The starting design is a 119-residue nanobody that has no settled way of sitting on its target, a bacterial protein with a PadR-type transcription regulator N-terminal domain. Every structure and binding change here is computed from predicted interfaces, and none is measured.

The target sequence: MKETRIGEFEEVILIITGILGEQAYAYRIAEEFEAQTGRAVSIGATHSTLTRLEDKGFLDSKMGKATAERGGRRKRIYTITASGKRVLQNSLDFKMSLWKQYPKLVVR

The starting nanobody: QVQLQESGGGLVQAGGSLRLSCAASGSIGLIFVMGWYRQAPGKEREFVAAISILGRTAYRDSVKGRFTISRDNAKNTVYLQMNSLKPEDTAVYYCAALVLGRGGYSAYWGQGTQVTVSS

Backbone model:
């Protein structure tokens, strides 16, 4: 039986991949993760997670165009799949359902 | 930290329309969900509408077809278009956001804006 749940790190990586669009290569994803969450993440952990998400069918990847940011080298660009969108939407729907019931429980 | 600022409330005749806005500012994490709750005098705060970062919406049954939530991610702003307003829609409307930041998920609330619908 195939597991359809994703962890929090996987969820955030999927979201960031969708936000970045044509810029969704591993280093940029890691950079954006740190900028958005304030948590440090290694490029290795990011690559590992992207590979796992691709293996699960939630991402596809292709070689992209060269950019000056990486000295002109081509980089692998990730795209969220239809399955990835569904699992992400289900996870967010669950959070939204709980949020509707308990907004005061999450206050800093 | 995230600060939420509502605007657009006021007094309107039954059958009329209002558009509420809520802008998020401050130390930005990922804003996963933005939405609106309301509280009428003597009642508990109740859910009105929410929109996720991916654009999926949810509504309280009593406002479906009359209220439309939308979101401008570039401005970190959520809107609530309220049409065909009824006296029972009278309440303080609160903006709320679920944000993932350094310390995990946190909820933020605005100070509220009064909506009064006269018959």
């Amino acid at each position: 039986m195939k597991e359809t749940r994703i962890g929090e790190f996987e969820e955030v990586i999927l979201i960031i991949t969708g936000i970045l669009g044509e810029q969704a290569y591993a280093y940029r994803i890691a950079e954006e993760f740190e900028a958005q969450t304030g948590r440090a993440v290694s490029i290795g952990a990011t690559h590992s997670t992207l590979t796992r998400l691709e293996d699960k069918g939630f991402l596809d990847s292709k070689m992209g165009k060269a950019t000056a940011e990486r000295g002109g080298r081509r980089k692998r660009i990730y795209t969220i799949t239809a399955s990835g969108k569904r699992v992400l939407q289900n996870s967010l729907d669950f959070k939204m359902s709980l949020w509707k019931q308990y907004p005061k429980l999450v206050v800093r | 930290q995230v600060q939420l600022q509502e605007s657009g409330g006021g007094l309107v005749q039954a059958g009329g329309s209002l558009r509420l806005s809520c802008a998020a500012s401050g130390s930005i994490g990922l804003i996963f969900v933005m939405g609106w709750y309301r509280q009428a005098p003597g009642k508990e705060r109740e859910f009105v509408a929410a929109i996720s970062i991916l654009g999926r919406t949810a509504y309280r049954d009593s406002v479906k077809g009359r209220f439309t939530i939308s979101r401008d991610n570039a401005k970190n702003t959520v809107y609530l278009q309220m049409n065909s307003l009824k006296p029972e829609d009278t309440a303080v409307y609160y903006c709320a956001a679920l944000v993932l930041g350094r310390g995990g998920y946190s909820a933020y609330w605005g100070q509220g804006t009064q909506v009064t619908v006269s018959s």

Residues are numbered sequentially along each chain, without an antibody numbering scheme. Each mutant carries a substitution in the binder and is compared with the design it is made from, the best so far, which I'll call the incumbent.

Isoleucine in place of Leu30, in CDR1, is predicted to render the binder neither more nor less potent. The swap moves a branch point while keeping size and hydrophobicity. Neither version can be placed reliably on the target, so there are no contacts to compare, and the starting design stays.

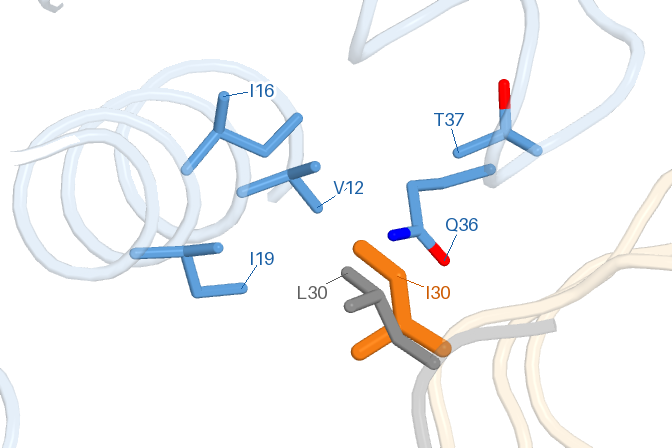
Isoleucine (orange) in place of binder Leu30 (gray), with target Val12, Ile16, Ile19, Gln36 and Thr37 in blue. Dashes in these pictures mark polar contacts in a single prediction; the text follows the consensus of the predictions, so the two can differ.

Taken alone, tryptophan in place of Phe32, also in CDR1, is expected to leave binding about as tight as the incumbent's. One aromatic gives way to a larger one, and the orientation on the target remains uncertain. Phe32 stays.

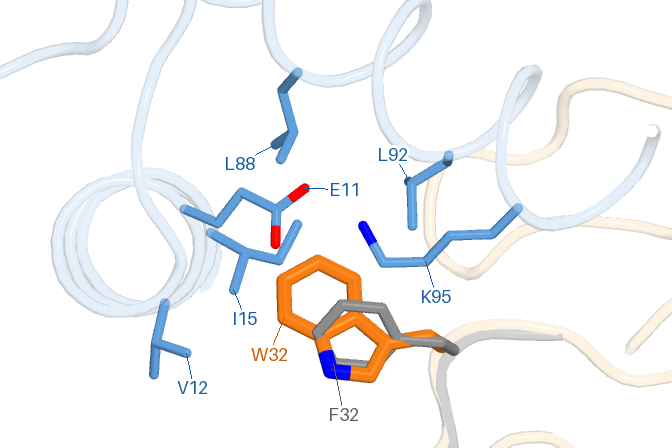
Tryptophan in place of binder Phe32, with target Glu11, Val12, Ile15, Leu88, Leu92 and Lys95.

With leucine in place of Phe32, predicted binding is stronger than for the incumbent. The complex now takes a definite arrangement, in which this CDR1 leucine rests against the target's helical Leu92. Since neither phenylalanine nor tryptophan gives such an arrangement, I infer that a smaller, aliphatic side chain fits here more easily than a rigid ring. Leu32 is carried forward.

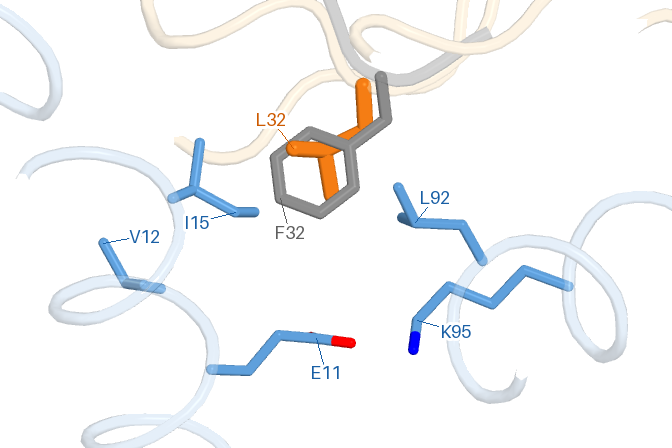
Leucine in place of binder Phe32, with target Glu11, Val12, Ile15, Leu92 and Lys95.

Bearing phenylalanine in place of Gly101, in CDR3, the nanobody is predicted to bind less strongly. The glycine only grazes the target's Thr37 and Arg39, where a helix runs into a loop, and with the ring added the binder loses its defined placement. Light contact does not necessarily mean spare room. Gly101 stays.

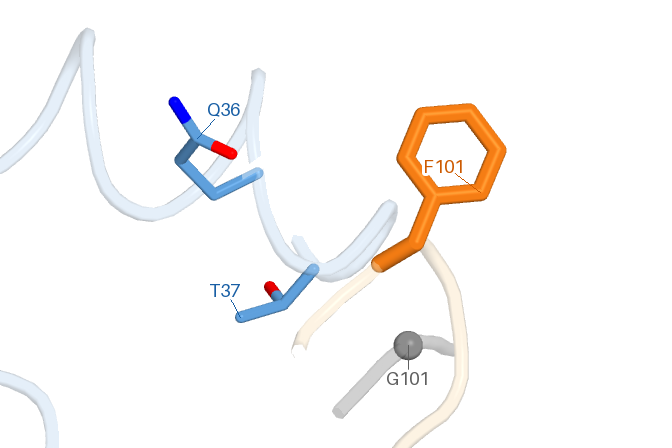
Phenylalanine in place of binder Gly101, with target Gln36 and Thr37.

If I had to sum up the prediction for tyrosine in place of Gly101 in a word, it'd be worse. The glancing approach to target Thr37 and Arg39 again gives way to an uncertain complex, so a hydroxyl does not rescue the ring. The loop may need glycine's small size or its backbone freedom, and the incumbent stands.

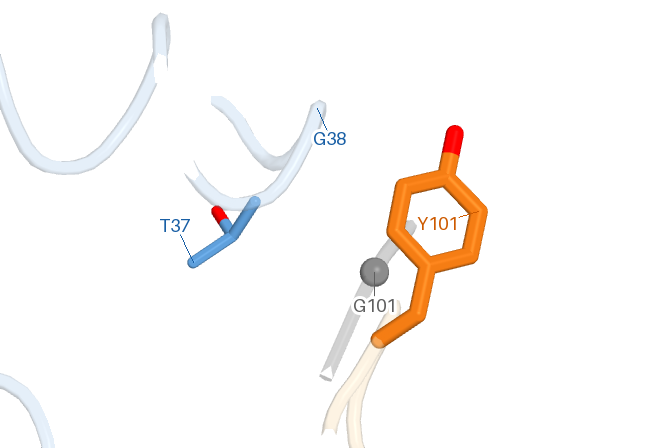
Tyrosine in place of binder Gly101, with target Thr37 and Gly38.

The modeling suggests that valine in place of Leu30 loosens binding relative to the incumbent. This CDR1 leucine lies against the target's Ile15 and Gln36, whereas the valine mutant has no dependable orientation. Valine is a carbon shorter and may fail to span those helical residues. Leu30 is kept.

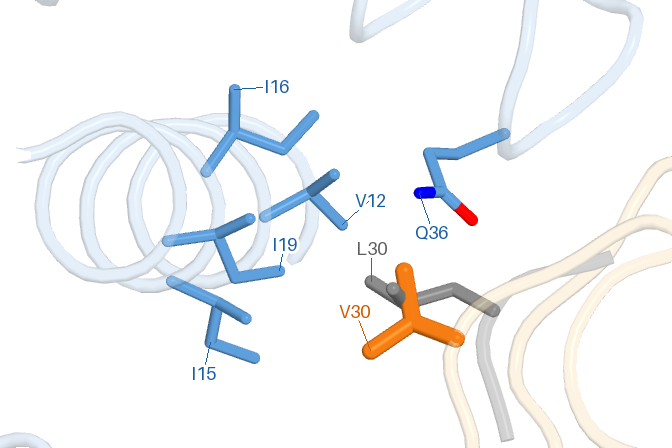
Valine in place of binder Leu30, with target Val12, Ile15, Ile16, Ile19 and Gln36.

Asparagine in place of Ala107, in CDR3, renders the binder more potent in the prediction. Alanine simply touches the target's Val106; asparagine keeps that contact and adds a hydrogen bond to target Trp99. Elsewhere, binder Ala50 comes against the same tryptophan. A small amide probably suits this spot because it offers a polar partner without much bulk. Asn107 joins Leu32 in the incumbent.

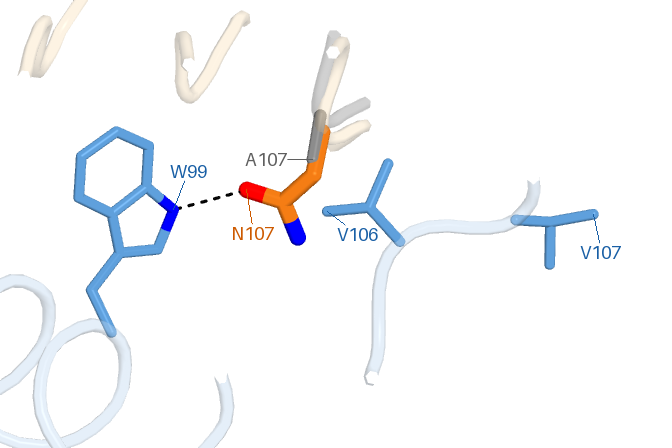
Asparagine in place of binder Ala107, with target Trp99, Val106 and Val107.

The mutant with tyrosine in place of Arg56, in CDR2, may well bind less tightly than the incumbent, going by the prediction. Arginine hydrogen-bonds to the target's Gln89 and lies along Asp93, forming a salt bridge with it. Neutral tyrosine merely leans on Gln89. Binder Arg45 picks up target Pro103, but binder Leu30 and Leu54 lose target Ile15 and Leu92, respectively. The missing charge pair is a likely part of the cost, and Arg56 stays.

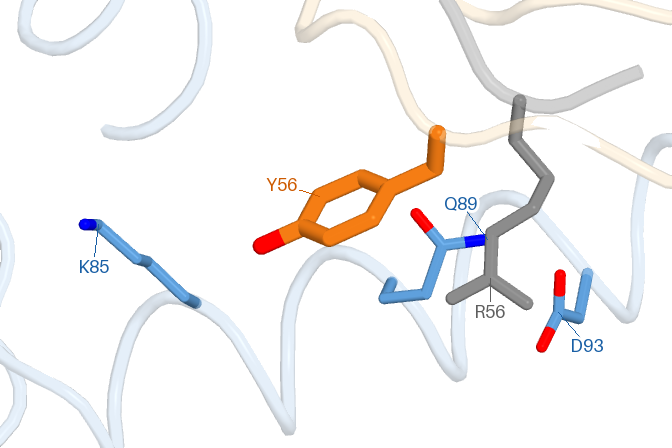
Tyrosine in place of binder Arg56, with target Lys85, Gln89 and Asp93.

With arginine in place of Ala97, at the base of CDR3, computed binding is about the same as for the incumbent. Both residues only brush the target's Trp99. That so large a change matters so little suggests a side chain directed away from the interface. The incumbent keeps its alanine.

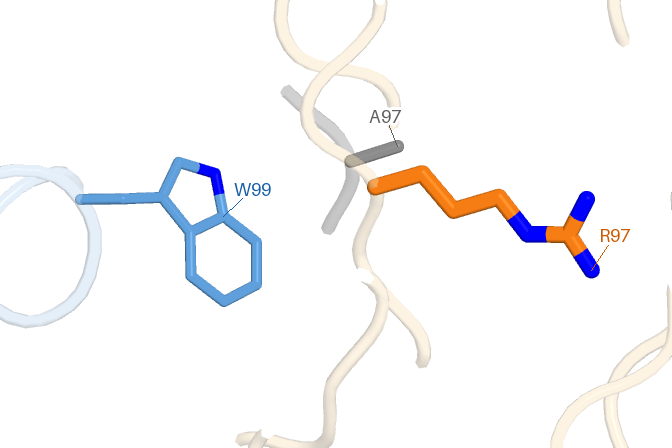
Arginine in place of binder Ala97, with target Trp99.

Bearing isoleucine in place of Ser52, in CDR2, the nanobody is expected to bind less strongly. Serine just reaches the target's Leu92 and Met96, while isoleucine presses against both. That looks like a good hydrophobic match, so the contacts don't explain the result; perhaps the extra bulk strains the fit. Ser52 is retained.

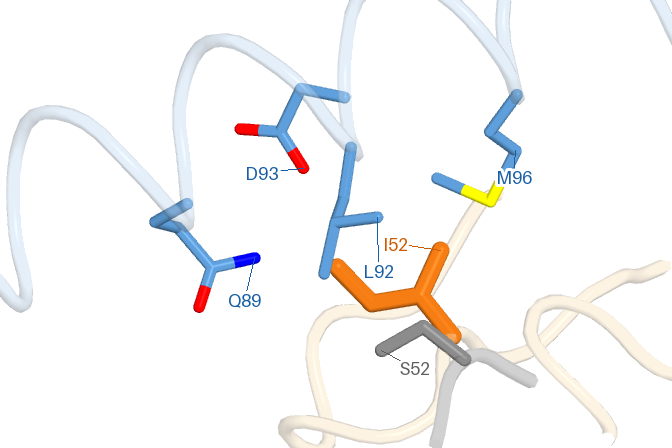
Isoleucine in place of binder Ser52, with target Gln89, Leu92, Asp93 and Met96.

In a word, the prediction for methionine in place of Arg56 is worse. Methionine reaches the target's Gln89 but supplies neither the hydrogen bond to it nor the salt bridge to Asp93. Binder Ile53 gains target Ile19, while binder Ala50 and Leu54 part from target Trp99 and Leu92, respectively. With both an aromatic and a flexible neutral chain falling short, arginine's charged head seems to be what counts, and it stays.

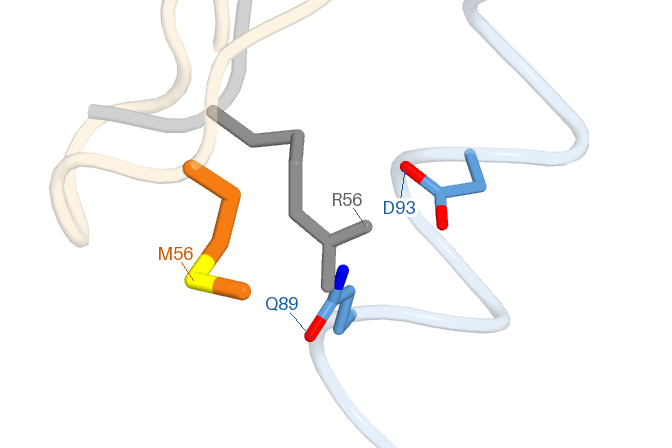
Methionine in place of binder Arg56, with target Gln89 and Asp93.

The modeling suggests that arginine in place of Ala50, at the start of CDR2, loosens binding greatly. The alanine's methyl group nestles against the target's Met96 and Trp99, and with arginine the complex is no longer well defined. A long, charged side chain is probably hard to accommodate on that close, nonpolar patch. The incumbent is unchanged.

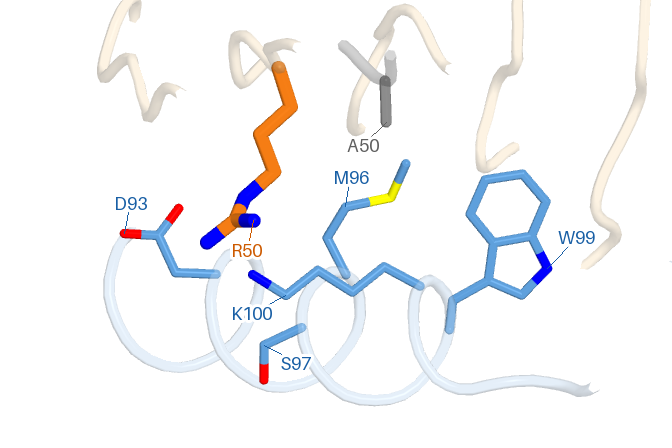
Arginine in place of binder Ala50, with target Asp93, Met96, Ser97, Trp99 and Lys100.

Lysine in place of Ala50 is predicted to render the binder far less potent. The snug fit against target Met96 and Trp99 again gives way to an unreliable placement. Lysine is slimmer than arginine, but both are long and positive, so I can't separate crowding from the cost of burying a charge. Ala50 stays.

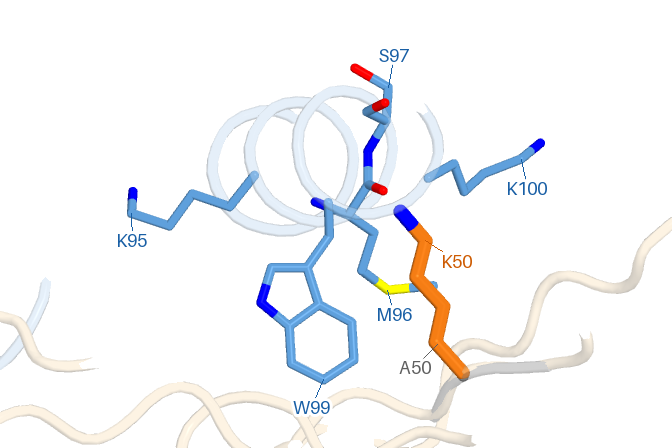
Lysine in place of binder Ala50, laid onto the earlier design's pose, with target Lys95, Met96, Ser97, Trp99 and Lys100.

Taken alone, arginine in place of Leu54, in CDR2, is expected to make binding much less tight than the incumbent's. Leucine lies across the target's Leu88, Gln89 and Leu92, a largely greasy stretch of helix, and the arginine mutant finds no clear seat. Presumably that surface cannot repay a charged group for the water it would shed. Leu54 remains.

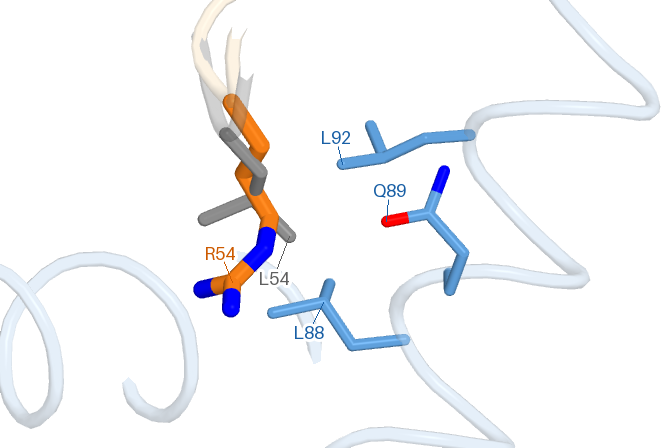
Arginine in place of binder Leu54, with target Leu88, Gln89 and Leu92.

With phenylalanine in place of Gly101, now in the background containing Asn107, predicted binding is weaker than for the incumbent. This time the complex stays defined, but the ring only skims target Thr37, and glycine's faint contact with target Arg39 is gone. The added bulk buys no real packing, consistent with a CDR3 position that prefers to stay small or flexible. Glycine is kept.

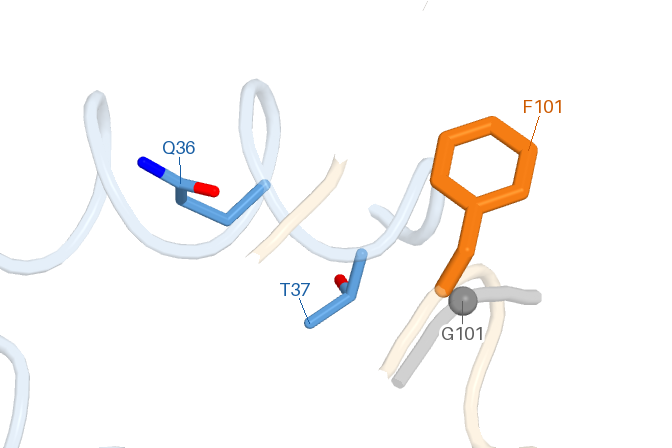
Phenylalanine in place of binder Gly101, with target Gln36 and Thr37.

Bearing tyrosine in place of Ile53, in CDR2, the nanobody is computed to bind less strongly. Isoleucine lightly touches the target's Ile15 and Leu92, and tyrosine engages both more fully, but binder Arg56 loses its packing against target Asp93. The ring may gain its own contacts by disturbing a neighbor's, though that is only an inference. Ile53 stays.

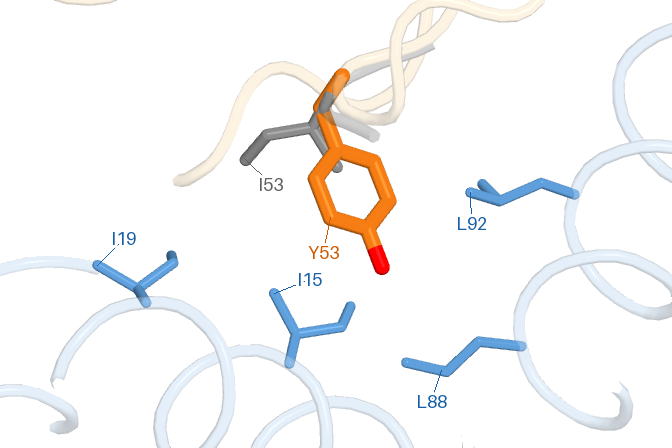
Tyrosine in place of binder Ile53, with target Ile15, Ile19, Leu88 and Leu92.

If I had to sum up the prediction for tyrosine in place of Leu100, in CDR3, it'd be far better. Leucine meets only the target's Val12. Tyrosine keeps that contact, extends to target Glu8, Phe33, Thr37 and Arg39, and hydrogen-bonds to Glu8 and Arg39. The site mixes nonpolar surface with charged groups, which plausibly suits a ring tipped with a hydroxyl.

The rest of the interface adjusts too. Binder Phe47 meets target Trp99, binder Ser52 closes on target Leu92, and the backbone of binder Tyr59 hydrogen-bonds to target Lys100. Meanwhile target Trp99 loses its contact with binder Ala50 and its hydrogen bond with binder Asn107. Tyr100 is carried forward.

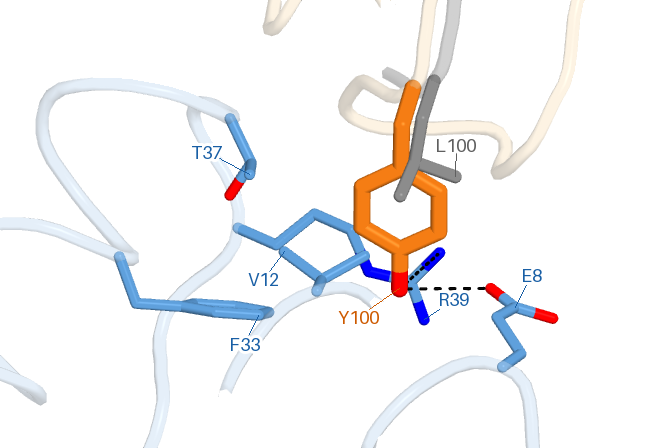
Tyrosine in place of binder Leu100, with target Glu8, Val12, Phe33, Thr37 and Arg39.

The modeled complex suggests that phenylalanine in place of Ser52 loosens binding sharply versus the incumbent. Both side chains contact the target's Leu92 and Met96, but with the ring the whole binder shifts. Its Ile53, Leu54 and Tyr105 gain packing against target Ile19, Gly18 and Glu11, respectively. In exchange, binder Leu30 leaves target Ile15, binder Val33 leaves target Trp99, and binder Tyr37 loses its hydrogen bond to that tryptophan's backbone. Together with the isoleucine result, this suggests that CDR2 has little room here. Ser52 stays.

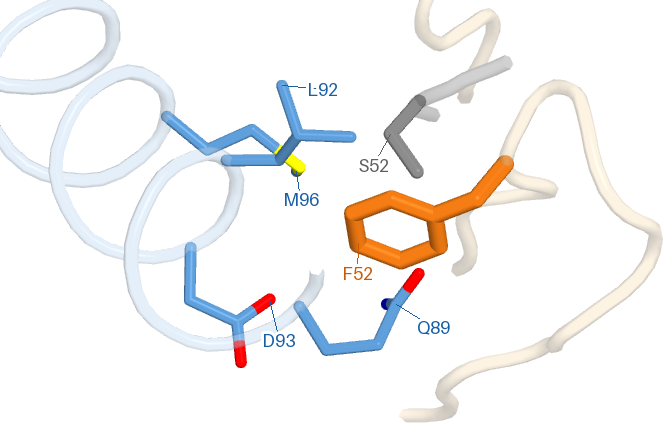
Phenylalanine in place of binder Ser52, with target Gln89, Leu92, Asp93 and Met96.

The best design of the series carries leucine in place of Phe32, tyrosine in place of Leu100 and asparagine in place of Ala107. It is predicted to bind far better than the starting nanobody, and its interface is modeled with confidence.

Its sequence: QVQLQESGGGLVQAGGSLRLSCAASGSIGLILVMGWYRQAPGKEREFVAAISILGRTAYRDSVKGRFTISRDNAKNTVYLQMNSLKPEDTAVYYCAALVYGRGGYSNYWGQGTQVTVSS

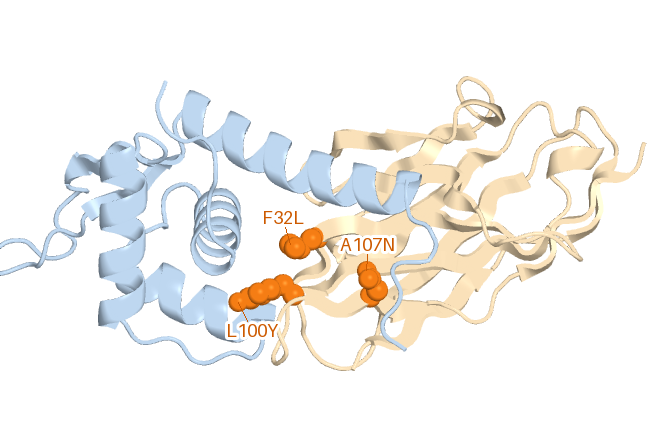
The whole final complex, with the target pale blue, the binder pale orange and the side chains that differ from the start as orange spheres.

What the predictions favor against this target is hydrophobic cover for its helices, supported by well-placed polar groups. The target's Met96 and Trp99 form a hub, contacted between them by binder Val33, Tyr37, Phe47, Ala50, Ser52, Ala96 and Leu98, so the framework takes part alongside the loops. Binder Glu44 and Asp61 add modeled salt bridges to target Lys104 and Lys100, though no mutant tests their worth.

In CDR3, the largest predicted gain comes from tyrosine at 100, lying against target Val12 and Phe33 and hydrogen-bonding to Glu8 and Arg39. A small hydrogen-bonding residue is favored at 107, where asparagine's partner in the final complex is the backbone of target Leu105. CDR1 does best with leucine at 30, reaching target Ile15 and Gln36, and with leucine rather than an aromatic at 32. Leu32 is not among the main final contacts, so its value may lie in letting the binder seat. CDR2 favors leucine at 54 for target Leu88 and Leu92, and arginine at 56 for target Asp93.

The predictions argue against long, positive side chains at binder positions 50 and 54, a neutral replacement at 56, a shorter chain at 30, added bulk at 52, and aromatic rings at 53 or 101. Ala50, Ser52 and Gly101 are best left small, even where a larger side chain looks as though it would touch more of the target.